# Designing a minibinder for a Sulfobacillus tetraphosphatase

The target is the symmetrical bis(5'-nucleosyl)-tetraphosphatase of Sulfobacillus.

Target sequence: MSTYHDRFAQLTRHRQEHSLRVAALMEDLASTGGFPRDQAFLAGYAHDLARELSRAALLEEALRLGVTIGPAEQQEPVLLHGPIAAAWLQAEGIGTPSVWEAIRYHTTAAPGQDLLGQALFVADGVEPGRHYPARASIEETVRRSIPLGYQAMLEETLGYLKARGLTPHPLMVQAVKSFSDSHD

Starting binder: RRSPYDFRFDDDDASSPEARAFNRQIREGLAEFKAAFVREYGAEAAASYTEGELFGMFLELRRQ

Predicted complex (target, then binder):
């Protein structure tokens, strides 16, 4: 079938616009993070390629690709969209391991993310179309320091989940513990 | 019903002026690219590419 550009073209306008704003912010962060601008752009551009698959299609595609479906993913198949998009890019020979890891974990975070992965997690949460009280502050922080912006975005996400009585994904819990240990 | 992992922080009705300006810039740039492509290579050549392929070409040139 098609290149990753064809998958992007099949997304709704809203999702396309979000993805391009994330990609633009990622390019802005490239000099601070020391990662190539083209990898930064690709990570933002492609992170949501599978976001609009139905629940059934997400599960079916994950099985076809050998993507792990744990208990959280069974309950919330939308969590599979990052891993699926990463697997699609890898199968097409597009991107790098750093880009694939960034996309794979952009919703949940994960321990051991490099600066590109940290940047994508934050950029997805603070691109200028987002609307919540801490958005501008976290954006300002990530532009000065990717690790500090990542910490702030993790804290914001955990606060969001806690306020709703929701349990964080196990990878997010591991990311928070691992990051805290490494940075103090 | 909202997914707990769907951070619906962007609101279609309340998108910021900054986001709307960015979206407009991209839309207008793509339209300009397609028009220029047709002028240089013809409508038949343009029709031989998918929308995604044309968009990819636009993005590559924009990044130069």
């Amino acid at each position: 079938m098609s290149t990753y550009h064809d998958r992007f073209a099949q997304l709704t306008r809203h999702r396309q616009e979000h993805s391009l704003r994330v990609a633009a912010l990622m390019e802005d962060l490239a000099s601070t993070g020391g990662f190539p601008r083209d990898q930064a752009f690709l990570a933002g551009y492609a992170h949501d390629l599978a976001r609009e698959l139905s629940r059934a299609a997400l599960l079916e595609e994950a099985l076809r690709l050998g993507v792990t479906i744990g208990p959280a993913e069974q309950q919330e198949p939308v969590l599979l969209h990052g891993p699926i998009a990463a697997a699609w890019l890898q199968a097409e020979g597009i991107g790098t391991p750093s880009v694939w890891e960034a996309i794979r974990y952009h919703t949940t975070a994960a321990p051991g993310q490099d600066l590109l992965g940290q940047a994508l997690f934050v950029a997805d949460g603070v691109e200028p179309g987002r609307h919540y009280p801490a958005r501008a502050s976290i954006e300002e922080t990530v532009r000065r320091s990717i690790p500090l912006g990542y910490q702030a975005m993790l804290e914001e996400t955990l606060g969001y989940l806690k306020a709703r009585g929701l349990t964080p994904h196990p990878l997010m819990v591991q990311a928070v513990k691992s990051f805290s240990d490494s940075h103090d | 019903r909202r997914s707990p992992y769907d951070f619906r922080f962007d609101d279609d009705d309340a998108s910021s002026p900054e986001a709307r300006a960015f979206n407009r810039q991209i839309r207008e740039g793509l339209a300009e690219f397609k028009a220029a492509f047709v002028r240089e290579y013809g409508a038949e050549a343009a029709a031989s590419y998918t929308e995604g392929e044309l968009f990819g070409m636009f993005l590559e040139l924009r990044r130069q």

All structures and binding effects here are computed predictions, not measurements.

## Round 1

Problem: What does F7->R + A45->K do to the starting binder?

Solution: The pair is expected to help, and both substitutions are carried forward. In the binder's opening loop, F7 lies against target T157 and Y160, whereas R7 only grazes Y160. Position 45, in helix 2, has no lasting target contact either way. Binder Y5 trades target E76 for T107 and a hydrogen bond to the H169 backbone. The loop may settle better, but neither substitution can be credited alone.

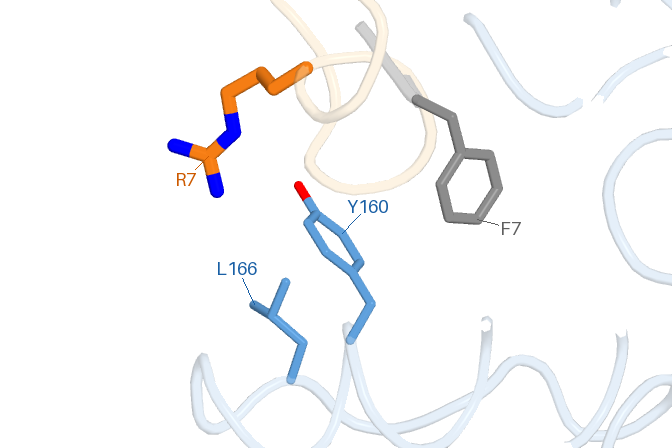
F7->R near target Y160 and L166, with the old binder overlaid on the new pose; old side chains are gray, new ones orange and target residues blue. These views use one predicted model apiece and draw its polar contacts as dashes; the text follows the consensus of the predictions, so the two can differ.

## Round 2

Problem: How does R1->K + T50->E compare with the best design so far?

Solution: It scores below it. Binder T50, in a loop, hydrogen-bonds to target D6, while E50 hardly reaches that residue. Replacing a hydroxyl with a negative charge beside an aspartate is a plausible cost. K1 drops R1's like-charge encounter with target R55, but binder Y5 also loses its new contacts with target T107 and H169.

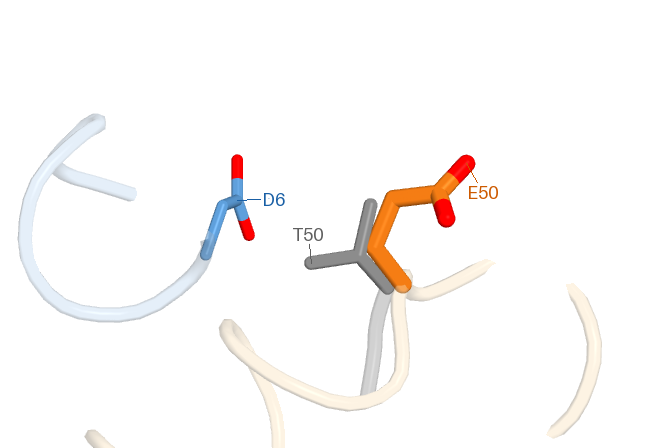
T50->E beside target D6.

## Round 3

Problem: What follows from reversing a charge in the binder's opening loop with R8->D?

Solution: The score is essentially unchanged, and R8 stays. The arginine rests against target Y132 and Y160 and forms a salt bridge with E156. D8 pairs with target R51 instead, while binder R7 takes over the E156 bridge. This exchange of partners may explain the even result.

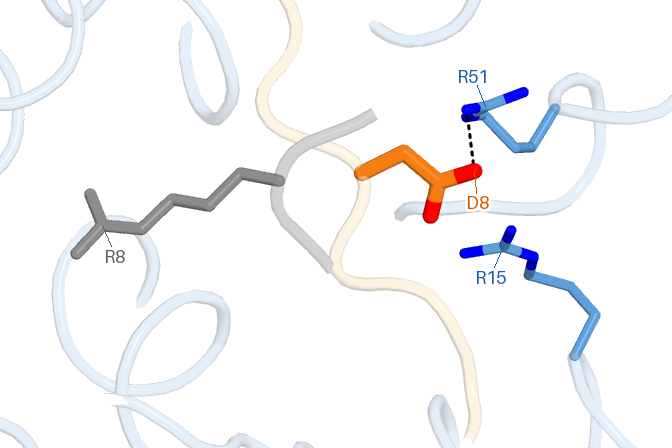
R8->D with target R15 and R51, the old binder overlaid on the new pose.

## Round 4

Problem: What is the effect of A19->F + L59->R on binder helices 1 and 3?

Solution: The design is far less likely to bind, by the model, which finds no reliable placement for it. Binder A19 sits against target R21, and L59 against F41 and Y45. Phenylalanine may crowd the first site, and arginine brings charge to the aromatic second one. Either could be responsible.

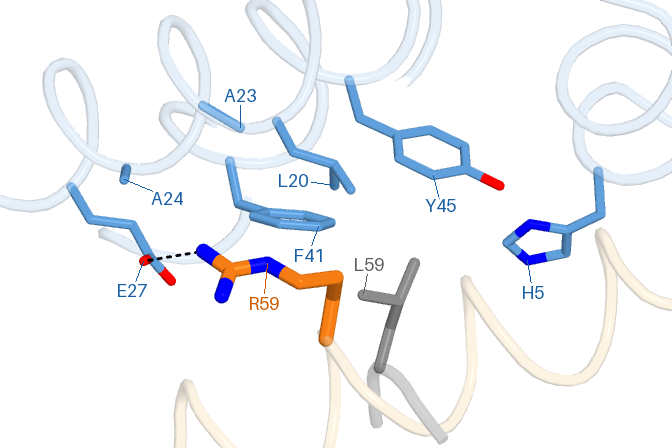
L59->R among target L20, F41, Y45 and their neighbors.

## Round 5

Problem: What happens with E53->L, in binder helix 3?

Solution: The predicted loss is large, and the binder's position becomes uncertain. E53 only brushes target D6, so its contacts do not explain the result. The glutamate may matter to the binder's own structure or polar surface.

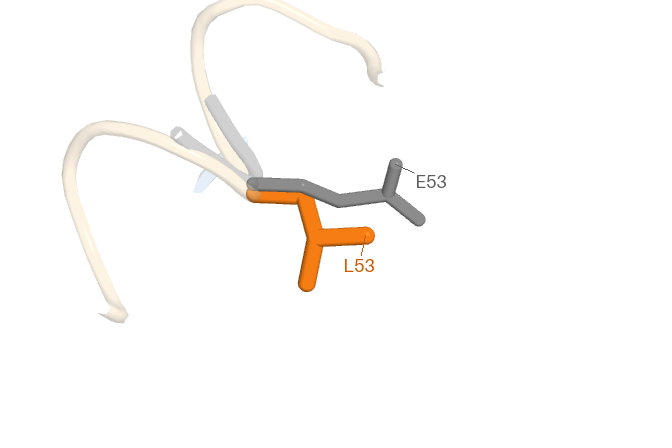
E53->L, with no target residue near enough to draw.

## Round 6

Problem: How does the binder fare with F9->W + E18->A?

Solution: It is inferior by the score. Loop residue F9 nestles among target G125, R130 and Y132, but the larger tryptophan keeps only a faint contact with R130. In helix 1, shortening E18 removes most of its contact with target P128, although binder A19 now meets that proline. Both sites lose packing, so both may contribute.

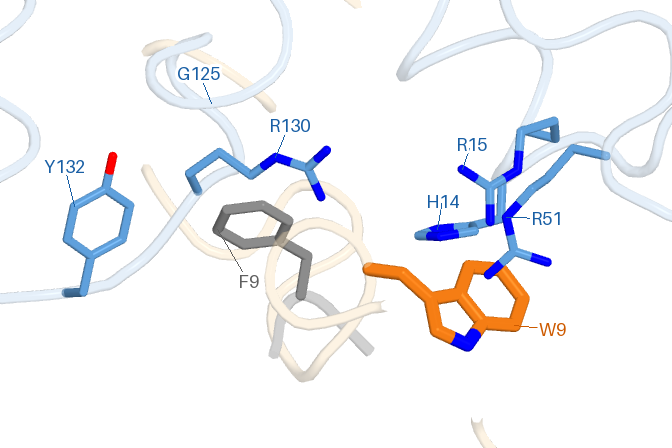
F9->W near target G125, R130 and Y132.

## Round 7

Problem: What comes of D13->I + S16->L, which makes two binder loop residues hydrophobic?

Solution: This is expected to hurt. D13 has a salt bridge with target R21 and a backbone hydrogen bond with G129, while I13 makes no lasting contact. S16 hydrogen-bonds to the backbone of target P128, which leucine can only lean against. Nonpolar contact probably fails to repay these polar bonds.

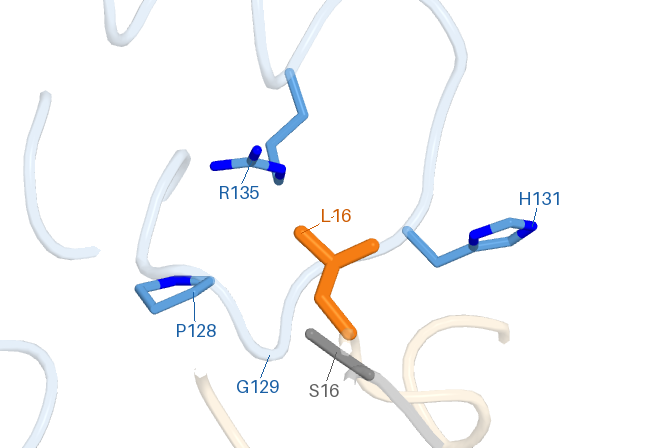
S16->L near target P128, G129 and H131.

## Round 8

Problem: What does an aromatic ring do in the binder's opening loop, with R8->F?

Solution: It scores about level with the best design so far and is not kept. F8 gives up the salt bridge to target E156, but retains Y132 and Y160, adds M153 and T157, and forms a backbone hydrogen bond to R130. Hydrophobic contact seems to offset the lost charge pair.

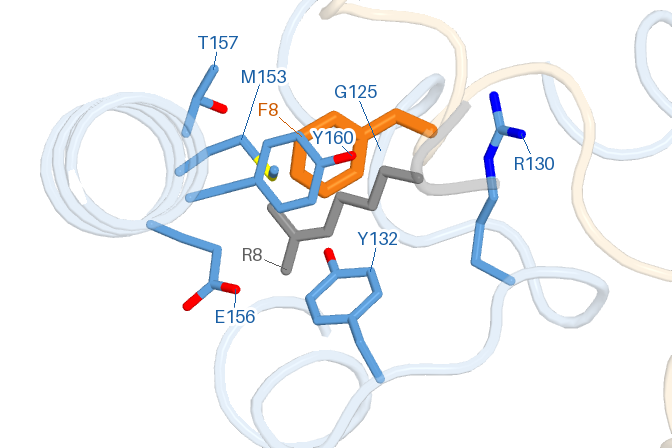
R8->F among target Y132, M153, E156, T157 and Y160, the old binder overlaid on the new pose.

## Round 9

Problem: How does Y5->H, in the same binder loop, affect the prediction?

Solution: It makes no real difference, and Y5 remains. Tyrosine touches target L79, T107, L161 and H169 and hydrogen-bonds to the T167 and H169 backbones. Histidine keeps L161 and the H169 interactions, and meets P168 and M172 in place of the others. Either ring apparently suits this site.

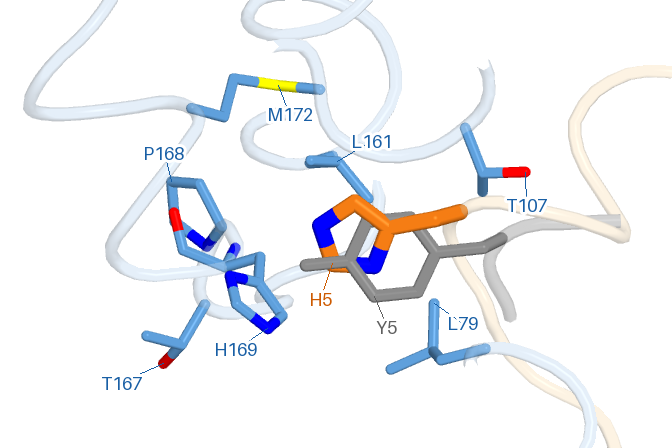
Y5->H near target L79, T107, L161, H169 and M172.

## Round 10

Problem: Where does R7->L + L59->T leave the binder?

Solution: The score hardly moves, so neither substitution is kept. L7 skims target Y160 just as R7 does. In helix 3, the smaller T59 holds on to target F41 but loses Y45. Unless the two effects cancel, both positions have some latitude.

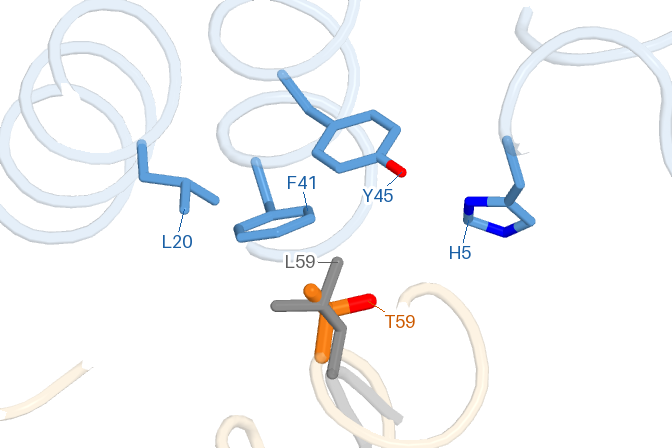
L59->T near target L20, F41 and Y45.

## Round 11

Problem: What results from G52->Y + L59->M in binder helix 3?

Solution: The design scores far below the best design so far, with no dependable bound arrangement. G52 lies just within reach of target H5, D6 and A9, where a tyrosine probably lacks room. Methionine is a milder replacement for L59 against target F41 and Y45. Crowding at 52 is the likelier cause, though it is not tested alone.

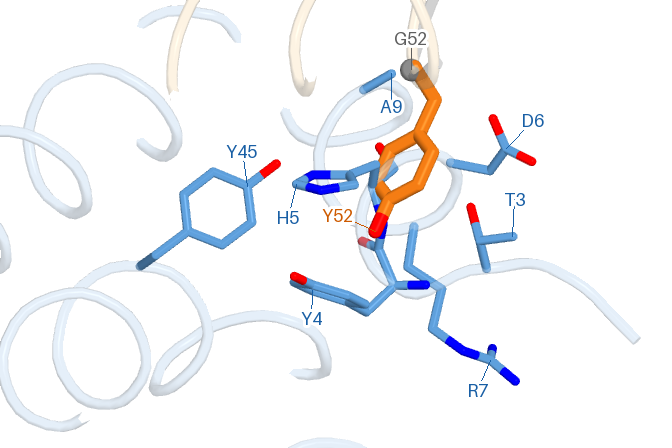
G52->Y near target H5, D6 and A9, the variant overlaid on the earlier design's pose.

## Round 12

Problem: How does binder helix 1 respond to A19->G + N23->H?

Solution: The result is a large predicted loss, and the model cannot place the binder with confidence. N23 hydrogen-bonds to both target E17 and R21, a geometry histidine may not reproduce. Glycine removes the methyl group that A19 sets against target R21, and it also tends to weaken helices.

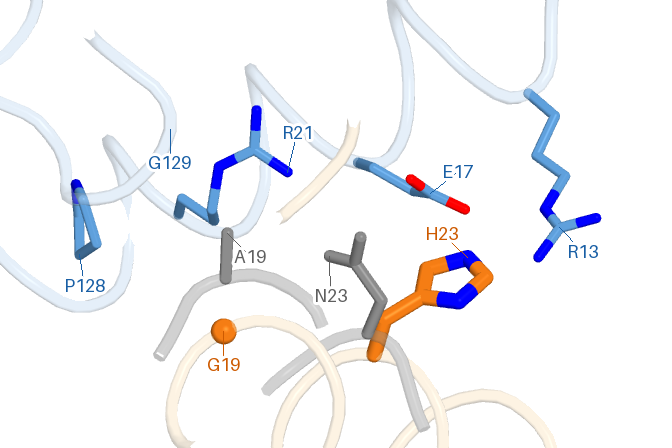
N23->H + A19->G near target E17, R21 and P128.

## Round 13

Problem: What about A19->G + R63->S?

Solution: This pair is far inferior by the score, again without a trustworthy pose. Binder R63, in helix 3, reaches target F41, which serine is probably too short to do. A19->G appears in both this round and the previous one, making it a suspect, but its partners could each be harmful too.

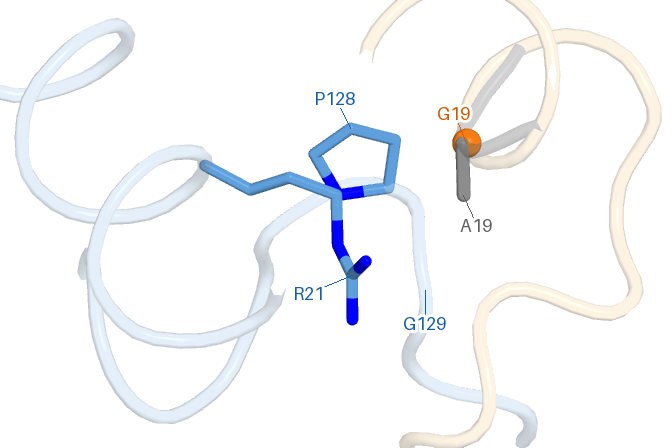
A19->G near target R21, P128 and G129.

## Round 14

Problem: What does Q25->S do in binder helix 1?

Solution: It brings a predicted gain and joins the best design so far. Neither side chain holds a contact with the target, so the effect is presumably indirect. Binder A14 and S15 gain backbone hydrogen bonds to target H131, replacing an earlier S15 bond, and A19 meets target P128. The loop before helix 1 may be better seated.

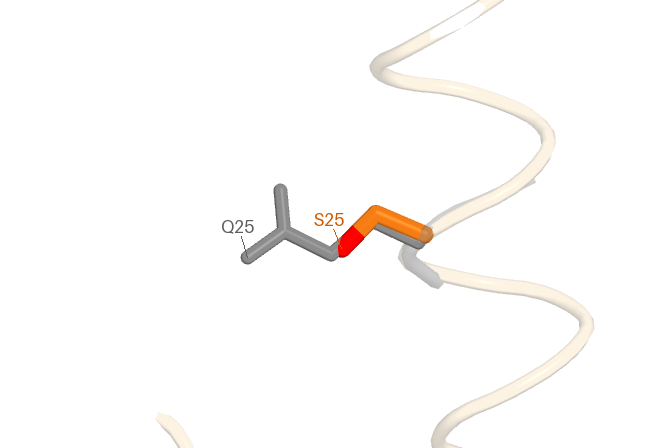
Q25->S, with no target residue near enough to draw.

## Round 15

Problem: What happens when that binder loop receives S16->K?

Solution: Binding is less likely, by the model. K16 keeps the hydrogen bond to the target P128 backbone and adds one to R130, but brings its positive charge close to target R135. The new backbone bonds to target H131 also vanish. Together with round 7, this suggests that the site prefers a small side chain.

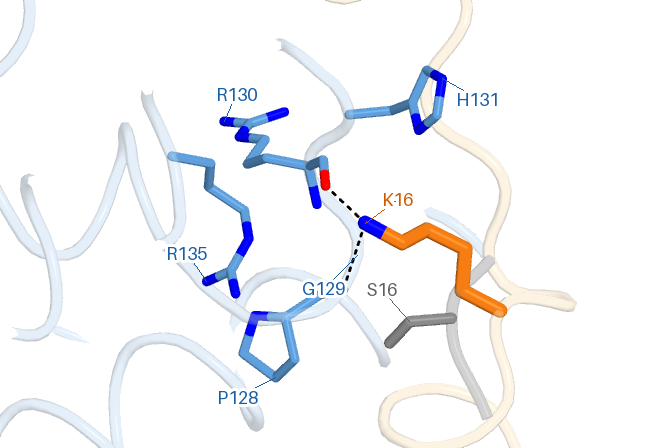
S16->K near target P128, R130, H131 and R135.

## Round 16

Problem: How does D12->Y + A19->M compare?

Solution: It scores below the best design so far. In the binder loop, Y12 reaches target H14, where D12 has no regular partner. M19 keeps target R21 but exchanges P128 for G129, and binder A14 and S15 lose their bonds to target H131. The added bulk may displace the loop. Every replacement of A19 accompanies a predicted loss, though always with a second substitution.

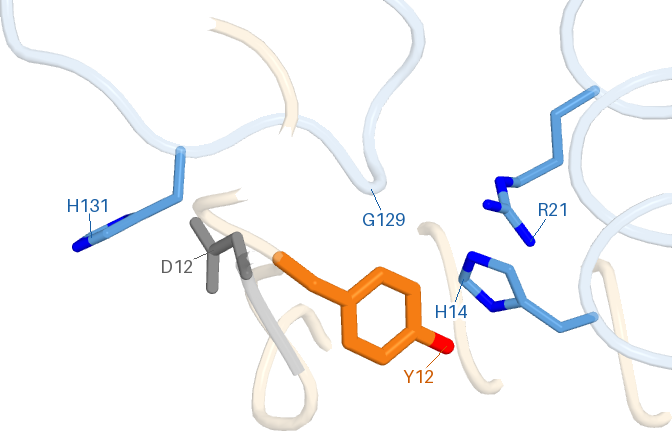
D12->Y near target H14, R21, G129 and H131.

## Round 17

Problem: What is the outcome of F9->Y + F55->I?

Solution: The pair is superior by the score, and both are carried forward. Binder Y9 keeps only target R130 of F9's three partners. In helix 3, F55 touches target F8, L20 and Y45, while I55 meets F8 and A9; binder E51 also reaches A9. The smaller residue may let this helix seat better, but the contacts give no clear explanation, and the backbone bonds to target H131 are lost here too.

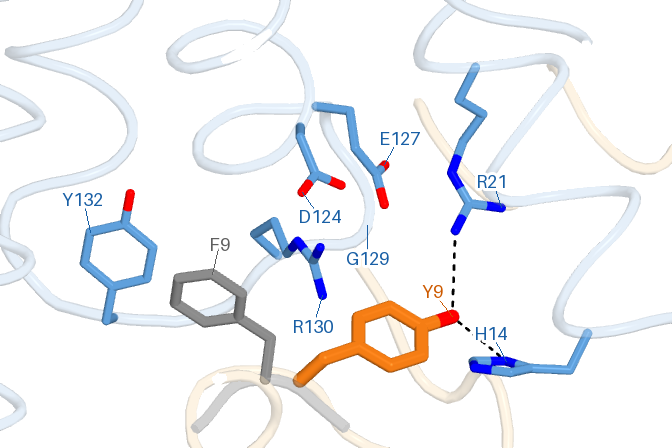
F9->Y near target E127, R130 and Y132.

## Round 18

Problem: What does S3->P + D13->Y do in the binder's opening loop?

Solution: The prediction stays about the same, and the pair is not adopted. S3 lightly touches target E76 and V78, whereas P3 lies against R164, and binder P4 gains a backbone hydrogen bond to target Y160. Position 13 now has no persistent contact as either residue, so the salt bridge seen in round 7 is not at stake.

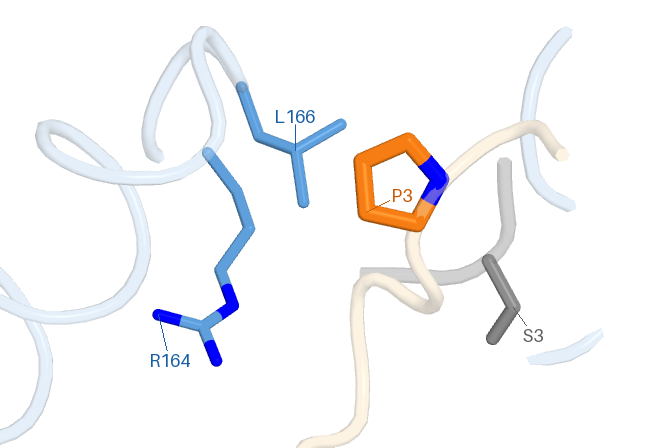
S3->P near target R164 and L166, the old binder overlaid on the new pose.

## The final design

The best design overall comes from round 17 and carries F7->R + F9->Y + Q25->S + A45->K + F55->I. It scores far above the start, with a confidently predicted interface.

Final binder: RRSPYDRRYDDDDASSPEARAFNRSIREGLAEFKAAFVREYGAEKAASYTEGELIGMFLELRRQ

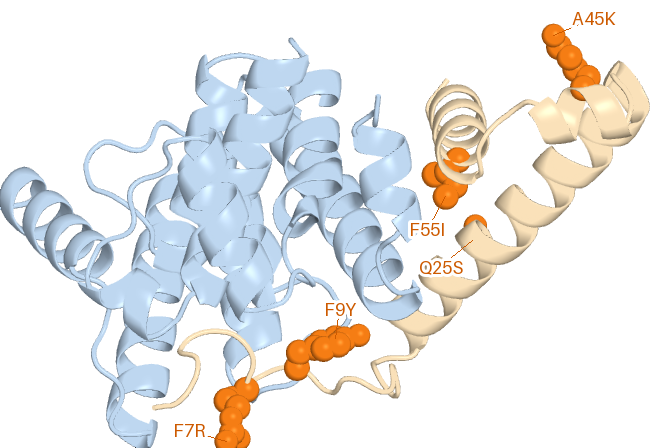
The final complex, with the target pale blue, the binder pale orange and side chains that differ from the start as orange spheres.

## What does this target want from a binder?

The predictions favor hydrophobic side chains along the target's helical face: binder F22 and I26 at target L20, I55 at F8 and A9, and L59 at L20, F41 and Y45. Polar partners border this patch. Binder N23 bonds to target E17 and R21, T50 to target D6, and R63 to target E27 and D38. Near target P128 and R21, small residues are favored, with serine at binder 16 and alanine at 19.

The binder's opening loop is more adaptable. It sets a ring at 5 near target L79 and T107, an aspartate at 6 against target R51, and a tyrosine at 9 against target R130, while positions 7 and 8 accept varied chemistry.

The predictions argue against lysine at binder 16 and leucine at 53. Less certainly, because these come from paired substitutions, they disfavor bulk at 19 or 52, glycine at 19, tryptophan at 9, negative charge at 50 and positive charge at 59. Positions away from the target also deserve attention, as the predicted gain from S25 shows.